# Side-chain swaps in a minibinder against the ferric uptake regulation protein

The target was the ferric uptake regulation protein from Epsilonproteobacteria.

Target sequence: MKEILKQDEIIEDLKKIVKQKGLKYTEQREIVLSILLSADDHLTAEEIYNKIKTEYPNTNVGIATVYRALSFLEEVELIASINFGTDGKKYESNAKSHHDHLICTDCGLIVEFVDDEIEKRQEKIAKANKFKITDHSMQLYGLCEACQ

Starting binder sequence: PSSFYGSPDDKLVGALYRDPMDSGDRERLRELSAAFDALDGDYDPSYPAFRAFMAKVRRMWRRRQAAR

Predicted starting complex, target first:
């Protein structure tokens, strides 16, 4: 399996960012980032917290620590969040290849996709309006099979 | 292990970070994070610094409730 960016390099970026801001480096920020880098799925803060309890049993953390780490990591653009339903957020690292999302508003299921024909249509629209696309993000909200 | 982790106070702090109300709230959360780091693991109600920290947390929470 190929990684777009090595996890070690991204962790070093975190260390540099924390040093540049004059902040105290915490193991908890690194652990949260490592969990998201290793995850195949988008995760809620509660799921990250539970993974810490399981995968790092010698690390004593609370949910406030998880949320604080997520807030910092998102601010420095090492991770991104997606809203689902009315109150939920899920997180993923920014290290993954570009993809778009189908989001179930009832249960929070997220399906990642890339479709070349959609990408081509976006480029055609941009050309017709004399835009150079530098990035995009598309979320499609609806109901998964189980929630219909 | 600290009695703070998993406590109602832990959850109260976490809720503040989940949904900032506005840019002023985000600024206060940055200041709160610096204060949290300065505690350096001293999350015990017997410490004046921790009590002061939690007072700030509760003031932020009351501000959010008053805005409803």
């Amino acid at each position: 399996m190929k990684e777009i960016l090595k996890q070690d390099e991204i962790i070093e970026d975190l260390k540099k960012i924390v040093k540049q801001k004059g902040l105290k480096y915490t193991e908890q920020r690194e652990i949260v980032l490592s969990i998201l880098l290793s995850a195949d799925d988008h995760l809620t803060a509660e799921e990250i917290y539970n993974k810490i309890k399981t995968e790092y049993p010698n690390t004593n953390v609370g949910i406030a620590t998880v949320y604080r780490a997520l807030s910092f990591l998102e601010e420095v653009e090492l991770i991104a969040s997606i809203n689902f339903g009315t109150d939920g957020k899920k997180y993923e690292s920014n290290a993954k290849s570009h993809h778009d999302h189908l989001i179930c508003t009832d249960c929070g299921l997220i399906v990642e996709f890339v479709d070349d024909e959609i990408e081509k249509r976006q480029e055609k629209i941009a050309k017709a309006n004399k835009f150079k696309i530098t990035d995009h993000s598309m979320q499609l909200y609806g109901l998964c099979e189980a929630c219909q | 292990p600290s009695s703070f982790y998993g406590s109602p106070d832990d959850k109260l702090v976490g809720a503040l970070y989940r949904d900032p109300m506005d840019s002023g709230d985000r600024e206060r959360l940055r200041e709160l994070s610096a204060a949290f780091d300065a505690l350096d693991g001293d999350y015990d109600p017997s410490y004046p610094a921790f009590r002061a920290f939690m007072a700030k947390v509760r003031r932020m929470w009351r501000r959010r409730q008053a805005a409803r």

All structures and effects on binding described here were computed predictions, not measurements.

## Aspartate 10 to threonine

The predicted verdict on aspartate 10 to threonine, in the binder's first helix, was a setback. The swap traded a negative charge for a small, branched hydroxyl side chain. Neither this variant nor the starting design could be placed reliably on the target, so no contact explained the difference. The starting design remained the incumbent, the best design so far.

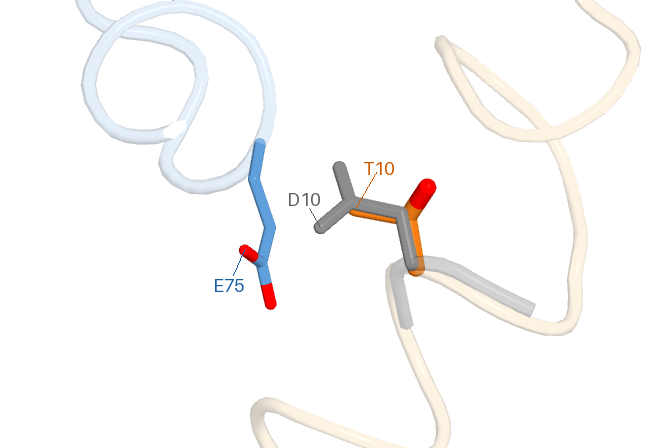
Aspartate 10 to threonine near target Glu75, with the old binder overlaid on the new placement (old side chain gray, new one orange, target residues blue). In every panel, a dashed line is a polar contact in that particular model; the text follows the consensus of the predictions, so the two can differ.

## Tyrosine 5 to glutamate, aspartate 10 to threonine, phenylalanine 36 to serine

When these three swaps were made together, predicted binding went down. The binder lost aromatic rings from its opening loop (Tyr5) and second helix (Phe36), which may have left less surface to bury. Its position on the target stayed uncertain.

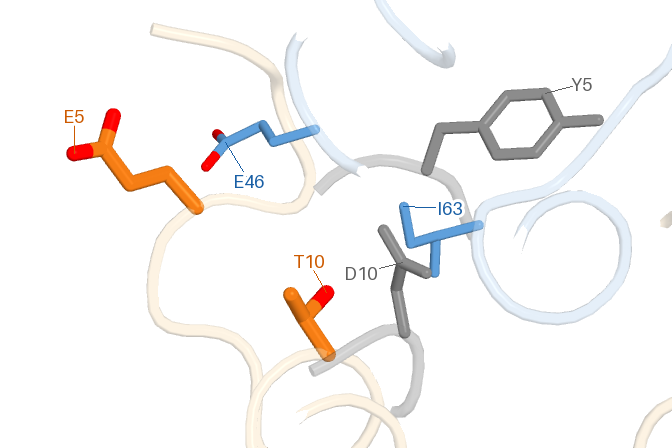
Tyrosine 5 to glutamate and aspartate 10 to threonine, old binder overlaid, with target Glu46 and Ile63.

## Aspartate 10 to leucine, serine 33 to glutamate, aspartate 37 to tyrosine

Here one swap in the first helix and two in the second were examined, and modelled binding was diminished. Two acidic groups gave way to larger, uncharged side chains, while a new acid appeared at position 33. No dependable interface emerged to show which change mattered.

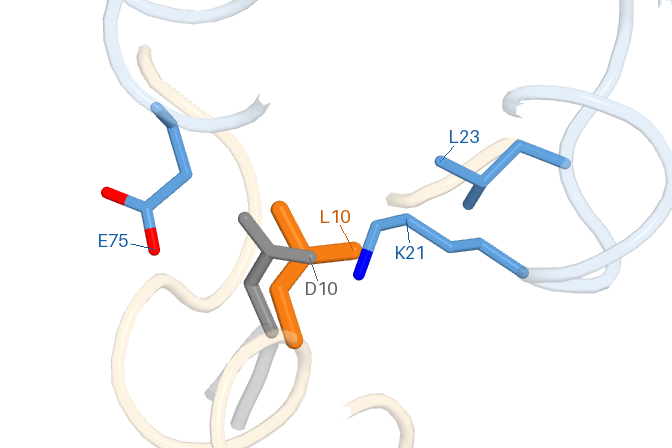
Aspartate 10 to leucine, old binder overlaid, with target Lys21, Leu23 and Glu75.

## Tyrosine 5 to alanine, tyrosine 17 to phenylalanine, serine 33 to tyrosine

In summary, this combination was a predicted step backward. It stripped the ring from loop position 5, removed the hydroxyl from position 17 in the first helix, and added bulk at position 33. The docking was again too uncertain to supply a reason.

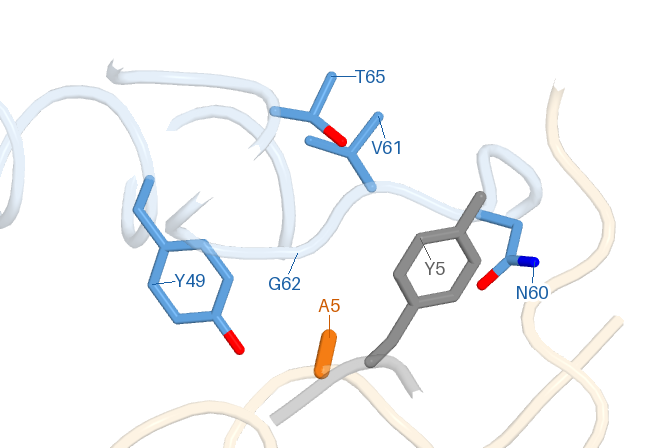
Tyrosine 5 to alanine with target Tyr49, Asn60, Val61, Gly62 and Thr65.

## Tyrosine 5 to phenylalanine, aspartate 10 to asparagine

With this pair in the binder, expected binding fell. Both swaps were conservative: phenylalanine kept the ring without its hydroxyl, and asparagine kept the shape of aspartate without its charge. The variant still found no settled place on the target.

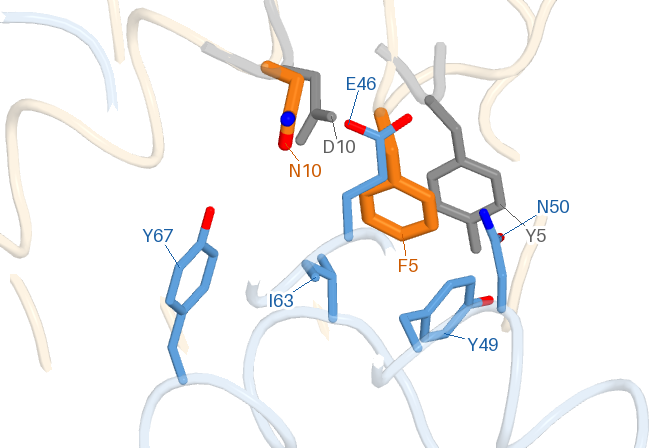
Tyrosine 5 to phenylalanine and aspartate 10 to asparagine, old binder overlaid, with target Glu46, Tyr49, Asn50, Ile63 and Tyr67.

## Aspartate 10 to asparagine, aspartate 37 to glycine

Here asparagine at position 10 was paired with glycine at position 37, and predicted binding was weakened. Each of the two helices lost a negative charge, and glycine also tends to loosen a helix. Without trustworthy contacts, both remained only possible causes.

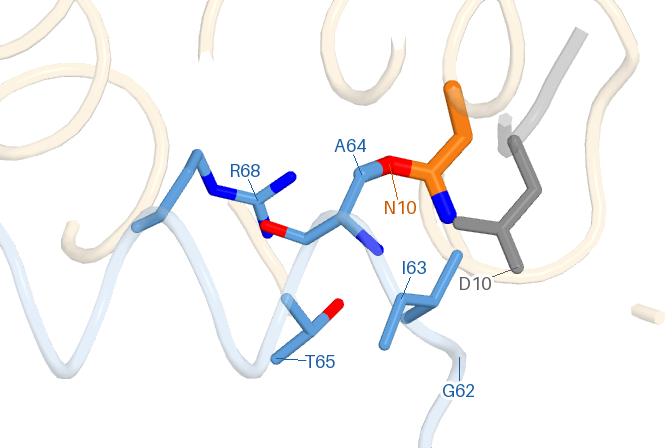
Aspartate 10 to asparagine with target Gly62, Ile63, Ala64, Thr65 and Arg68.

## Aspartate 10 to serine

For aspartate 10 to serine alone, the computed result was a setback. The binding arrangement remained unresolved. Still, serine and threonine had now each fallen short as single swaps, suggesting that a small hydroxyl side chain could not stand in for this carboxylate.

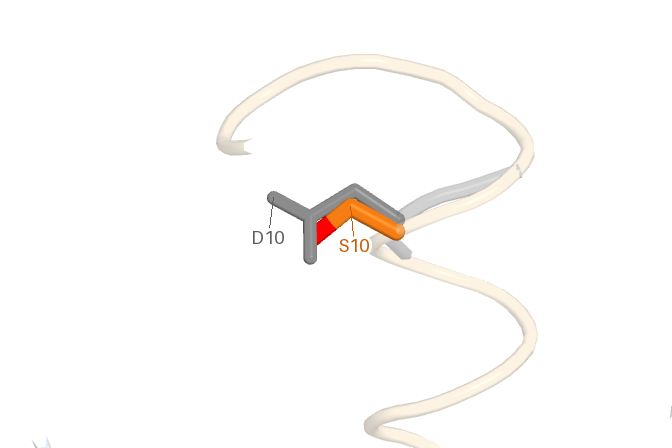
Aspartate 10 to serine, old binder overlaid, with no target residue near enough to draw.

## Phenylalanine 36 to leucine, aspartate 37 to isoleucine

When these neighbours in the second helix were swapped, modelled binding dropped. A ring and an acid became two aliphatic side chains. That hydrophobic patch produced no credible docking, and the effects of the two swaps could not be separated.

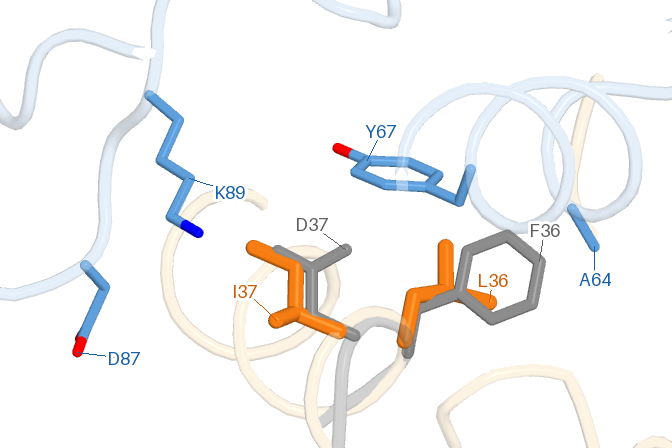
Phenylalanine 36 to leucine and aspartate 37 to isoleucine, old binder overlaid, with target Ala64, Tyr67, Asp87 and Lys89.

## Aspartate 10 to glutamate, tyrosine 17 to alanine, serine 33 to isoleucine

Here three helical positions were changed, and expected binding was reduced. Glutamate kept the charge at position 10 on a longer arm, but position 17 lost its ring and position 33 became hydrophobic. With no reliable interface, the variant could not show whether glutamate alone was tolerated.

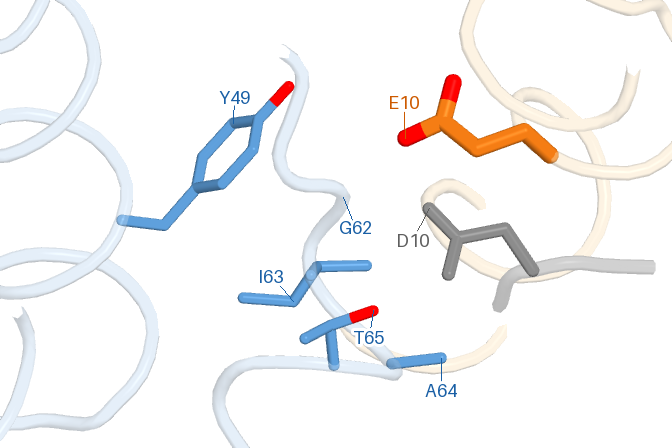
Aspartate 10 to glutamate with target Tyr49, Gly62, Ile63, Ala64 and Thr65.

## Aspartate 10 to phenylalanine, phenylalanine 36 to leucine

The prediction for this pair came out unfavorable. The first helix gained a ring in place of an acid, while the second lost a ring. The placement was too doubtful for contacts to account for the decline.

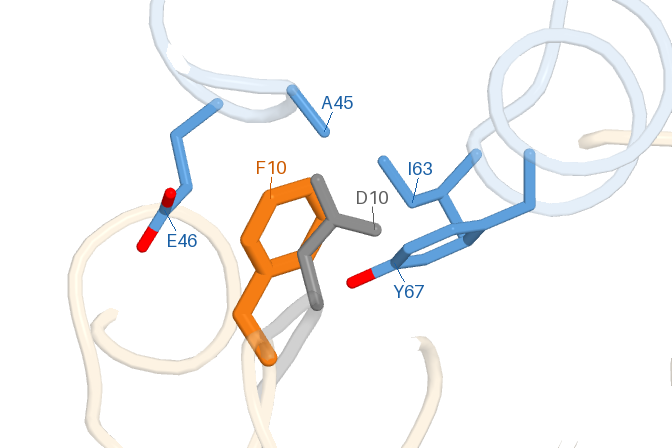
Aspartate 10 to phenylalanine, old binder overlaid, with target Ala45, Glu46, Ile63 and Tyr67.

## Phenylalanine 36 to leucine, aspartate 37 to tryptophan

With leucine at position 36 and tryptophan at position 37, computed binding went down. In effect, the aromatic bulk moved one residue along the second helix and displaced a charge. The binder still had no well-defined seat on the target.

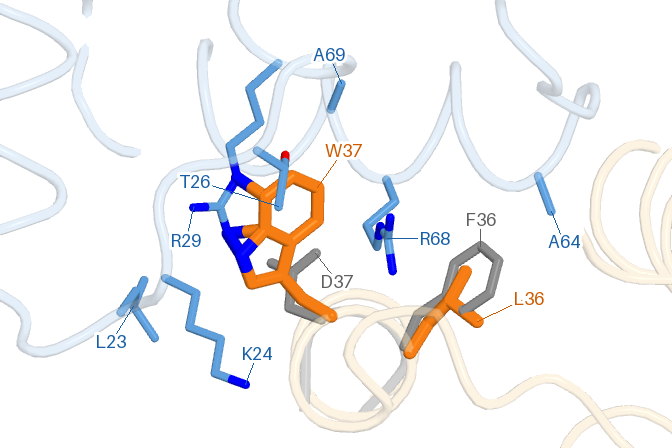
Phenylalanine 36 to leucine and aspartate 37 to tryptophan, old binder overlaid, with target residues including Lys24, Arg29, Ala64 and Arg68.

## Arginine 30 to glutamate, phenylalanine 36 to leucine, aspartate 37 to tryptophan

Here the previous pair was joined by a charge reversal in the same helix, and predicted binding was diminished relative to the incumbent. No dependable contacts were available to explain this. The starting design was kept.

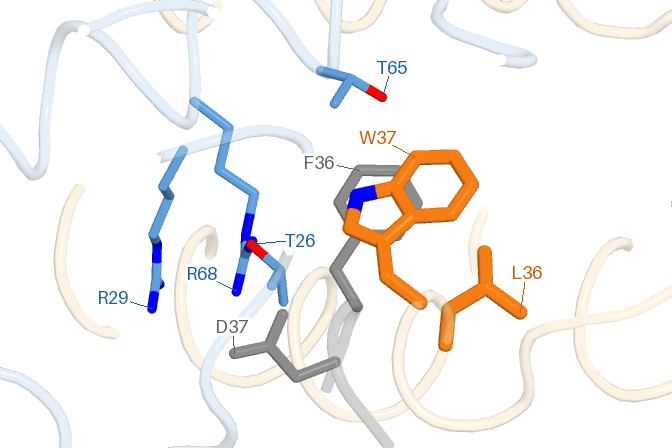
Phenylalanine 36 to leucine and aspartate 37 to tryptophan, with target Thr26, Arg29, Thr65 and Arg68.

## Arginine 18 to lysine, arginine 28 to alanine

The predicted verdict on these two swaps was a large improvement. Where the incumbent had no reliable placement, the variant had identifiable contacts. Binder Lys18, in the first helix, formed a salt bridge with target Glu46 and lay against target Tyr67. Lysine suits such a pair of partners, since its charged tip can meet an acid while its carbon chain rests on a ring.

Binder Ala28, in the second helix, made no lasting contact, though alanine may have steadied that helix. Neither swap was tested alone, so neither could take the credit. Both were carried into the new incumbent.

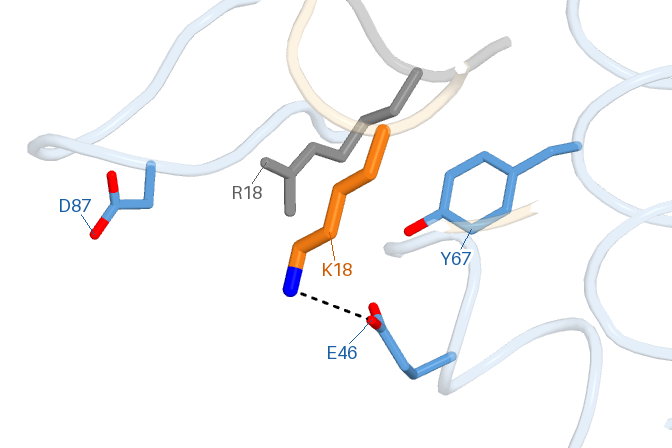
Arginine 18 to lysine with target Glu46, Tyr67 and Asp87.

## Serine 2 to proline, methionine 21 to phenylalanine, serine 33 to threonine

When these three swaps were added, predicted binding rose sharply. In the binder's opening loop, Ser2 had grazed target Asn60, whereas Pro2 held no regular contact. Position 21, in the first helix, had no persistent partner as either methionine or phenylalanine. Thr33 rested against target Arg68, as serine had.

The new contact lay elsewhere: binder Tyr43, in a loop, gained a hydrogen bond to target Arg68. The swaps may have adjusted how the binder sat, but their own contacts did not explain so large a gain. This variant became the incumbent.

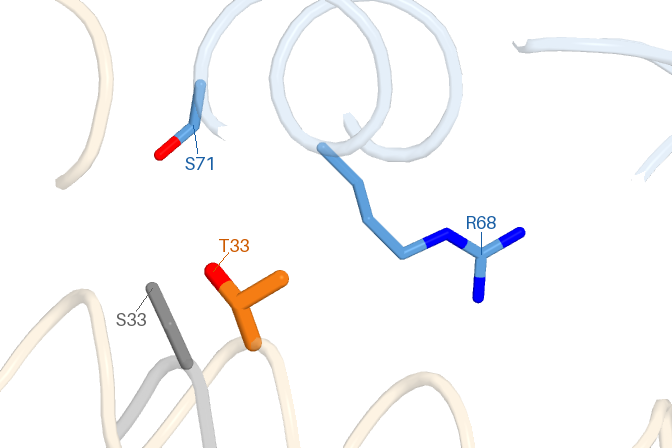
Serine 33 to threonine with target Arg68 and Ser71.

## Proline 20 to leucine

Here proline 20 to leucine was examined, and modelled binding was enhanced. Neither side chain at this first-helix position engaged the target consistently. The neighbouring binder Phe21, however, now nestled against target Tyr67, Leu70 and Ser71, while binder Thr33 lost its packing with target Arg68.

Proline restricts the backbone and cannot donate a helical hydrogen bond. Replacing it plausibly let the helix present Phe21 to a largely nonpolar patch, an indirect benefit. Leu20 joined the incumbent.

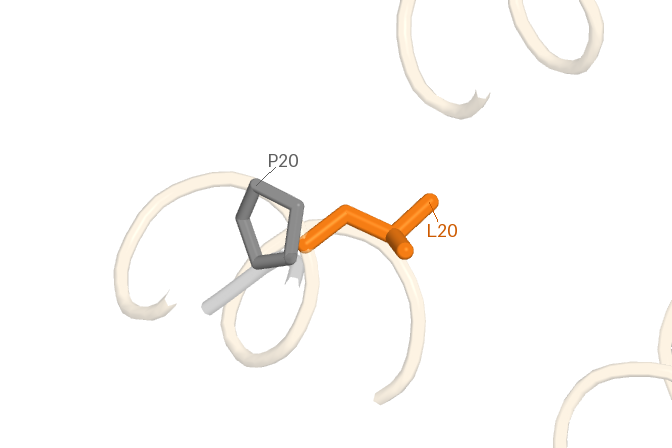
Proline 20 to leucine, with no target residue near enough to draw.

## Phenylalanine 36 to leucine, tyrosine 43 to arginine

In summary, this pair was a large predicted setback. Binder Phe36 had spanned target Ala64, Thr65 and Arg68, but the smaller leucine reached only Arg68. Binder Tyr43 had hydrogen-bonded to that same arginine, whereas Arg43 found no stable partner, perhaps because like charges repel. Either loss could have driven the result, and neither swap was kept.

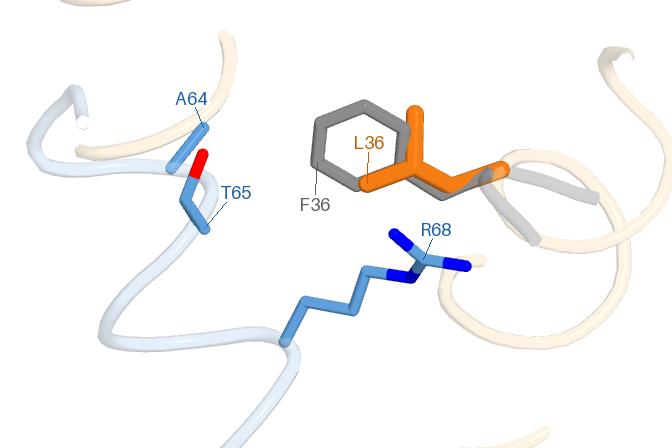
Phenylalanine 36 to leucine with target Ala64, Thr65 and Arg68.

## The resulting design

The best design overall was the incumbent carrying Pro2, Lys18, Leu20, Phe21, Ala28 and Thr33. Its predicted binding was far better than that of the starting design, and its interface was modelled with confidence.

Final binder sequence: PPSFYGSPDDKLVGALYKDLFDSGDREALRELTAAFDALDGDYDPSYPAFRAFMAKVRRMWRRRQAAR

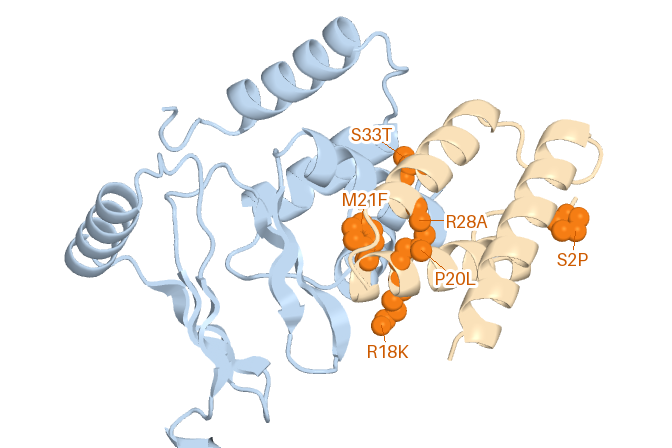
The whole final complex, with the target pale blue, the binder pale orange and side chains that differ from the start as orange spheres.

## What this target wants from a binder

The predictions favored aromatic side chains along the target helix running from Ile63 to Ser71. Binder Phe36 covered Ala64, Thr65 and Arg68, and binder Tyr17 lay on Tyr67 and Arg68. Binder Phe21 met Tyr67, Leu70, Ser71 and Tyr91, with a backbone hydrogen bond to Lys89. Binder Lys18 still leaned on Tyr67, although its salt bridge to Glu46 did not persist.

At the start of that target helix, binder Phe4 and Val13 packed against Ala64, and binder Tyr5 covered the loop from Asn60 to Gly62. Binder Asp10 hydrogen-bonded to the backbone of Ile63 and Ala64. A short carboxylate suits the exposed amides at a helix's beginning, which may be why every variant replacing it fared worse, though none of those could be placed reliably.

Around this core, the models favored complementary charges and hydroxyl groups. Binder Asp37 paired with target Arg29 and Arg68, binder Asp40 with target Lys24, and binder Arg30 with target Glu75. Binder Thr33 and Tyr43 hydrogen-bonded to target Ser71 and Arg68, respectively.

The predictions argued against replacing binder Asp10 and against proline at position 20. More tentatively, since these swaps came only in combinations, they disfavored shrinking Phe36, removing the charge of Asp37, or putting a positive residue at position 43, near target Arg68.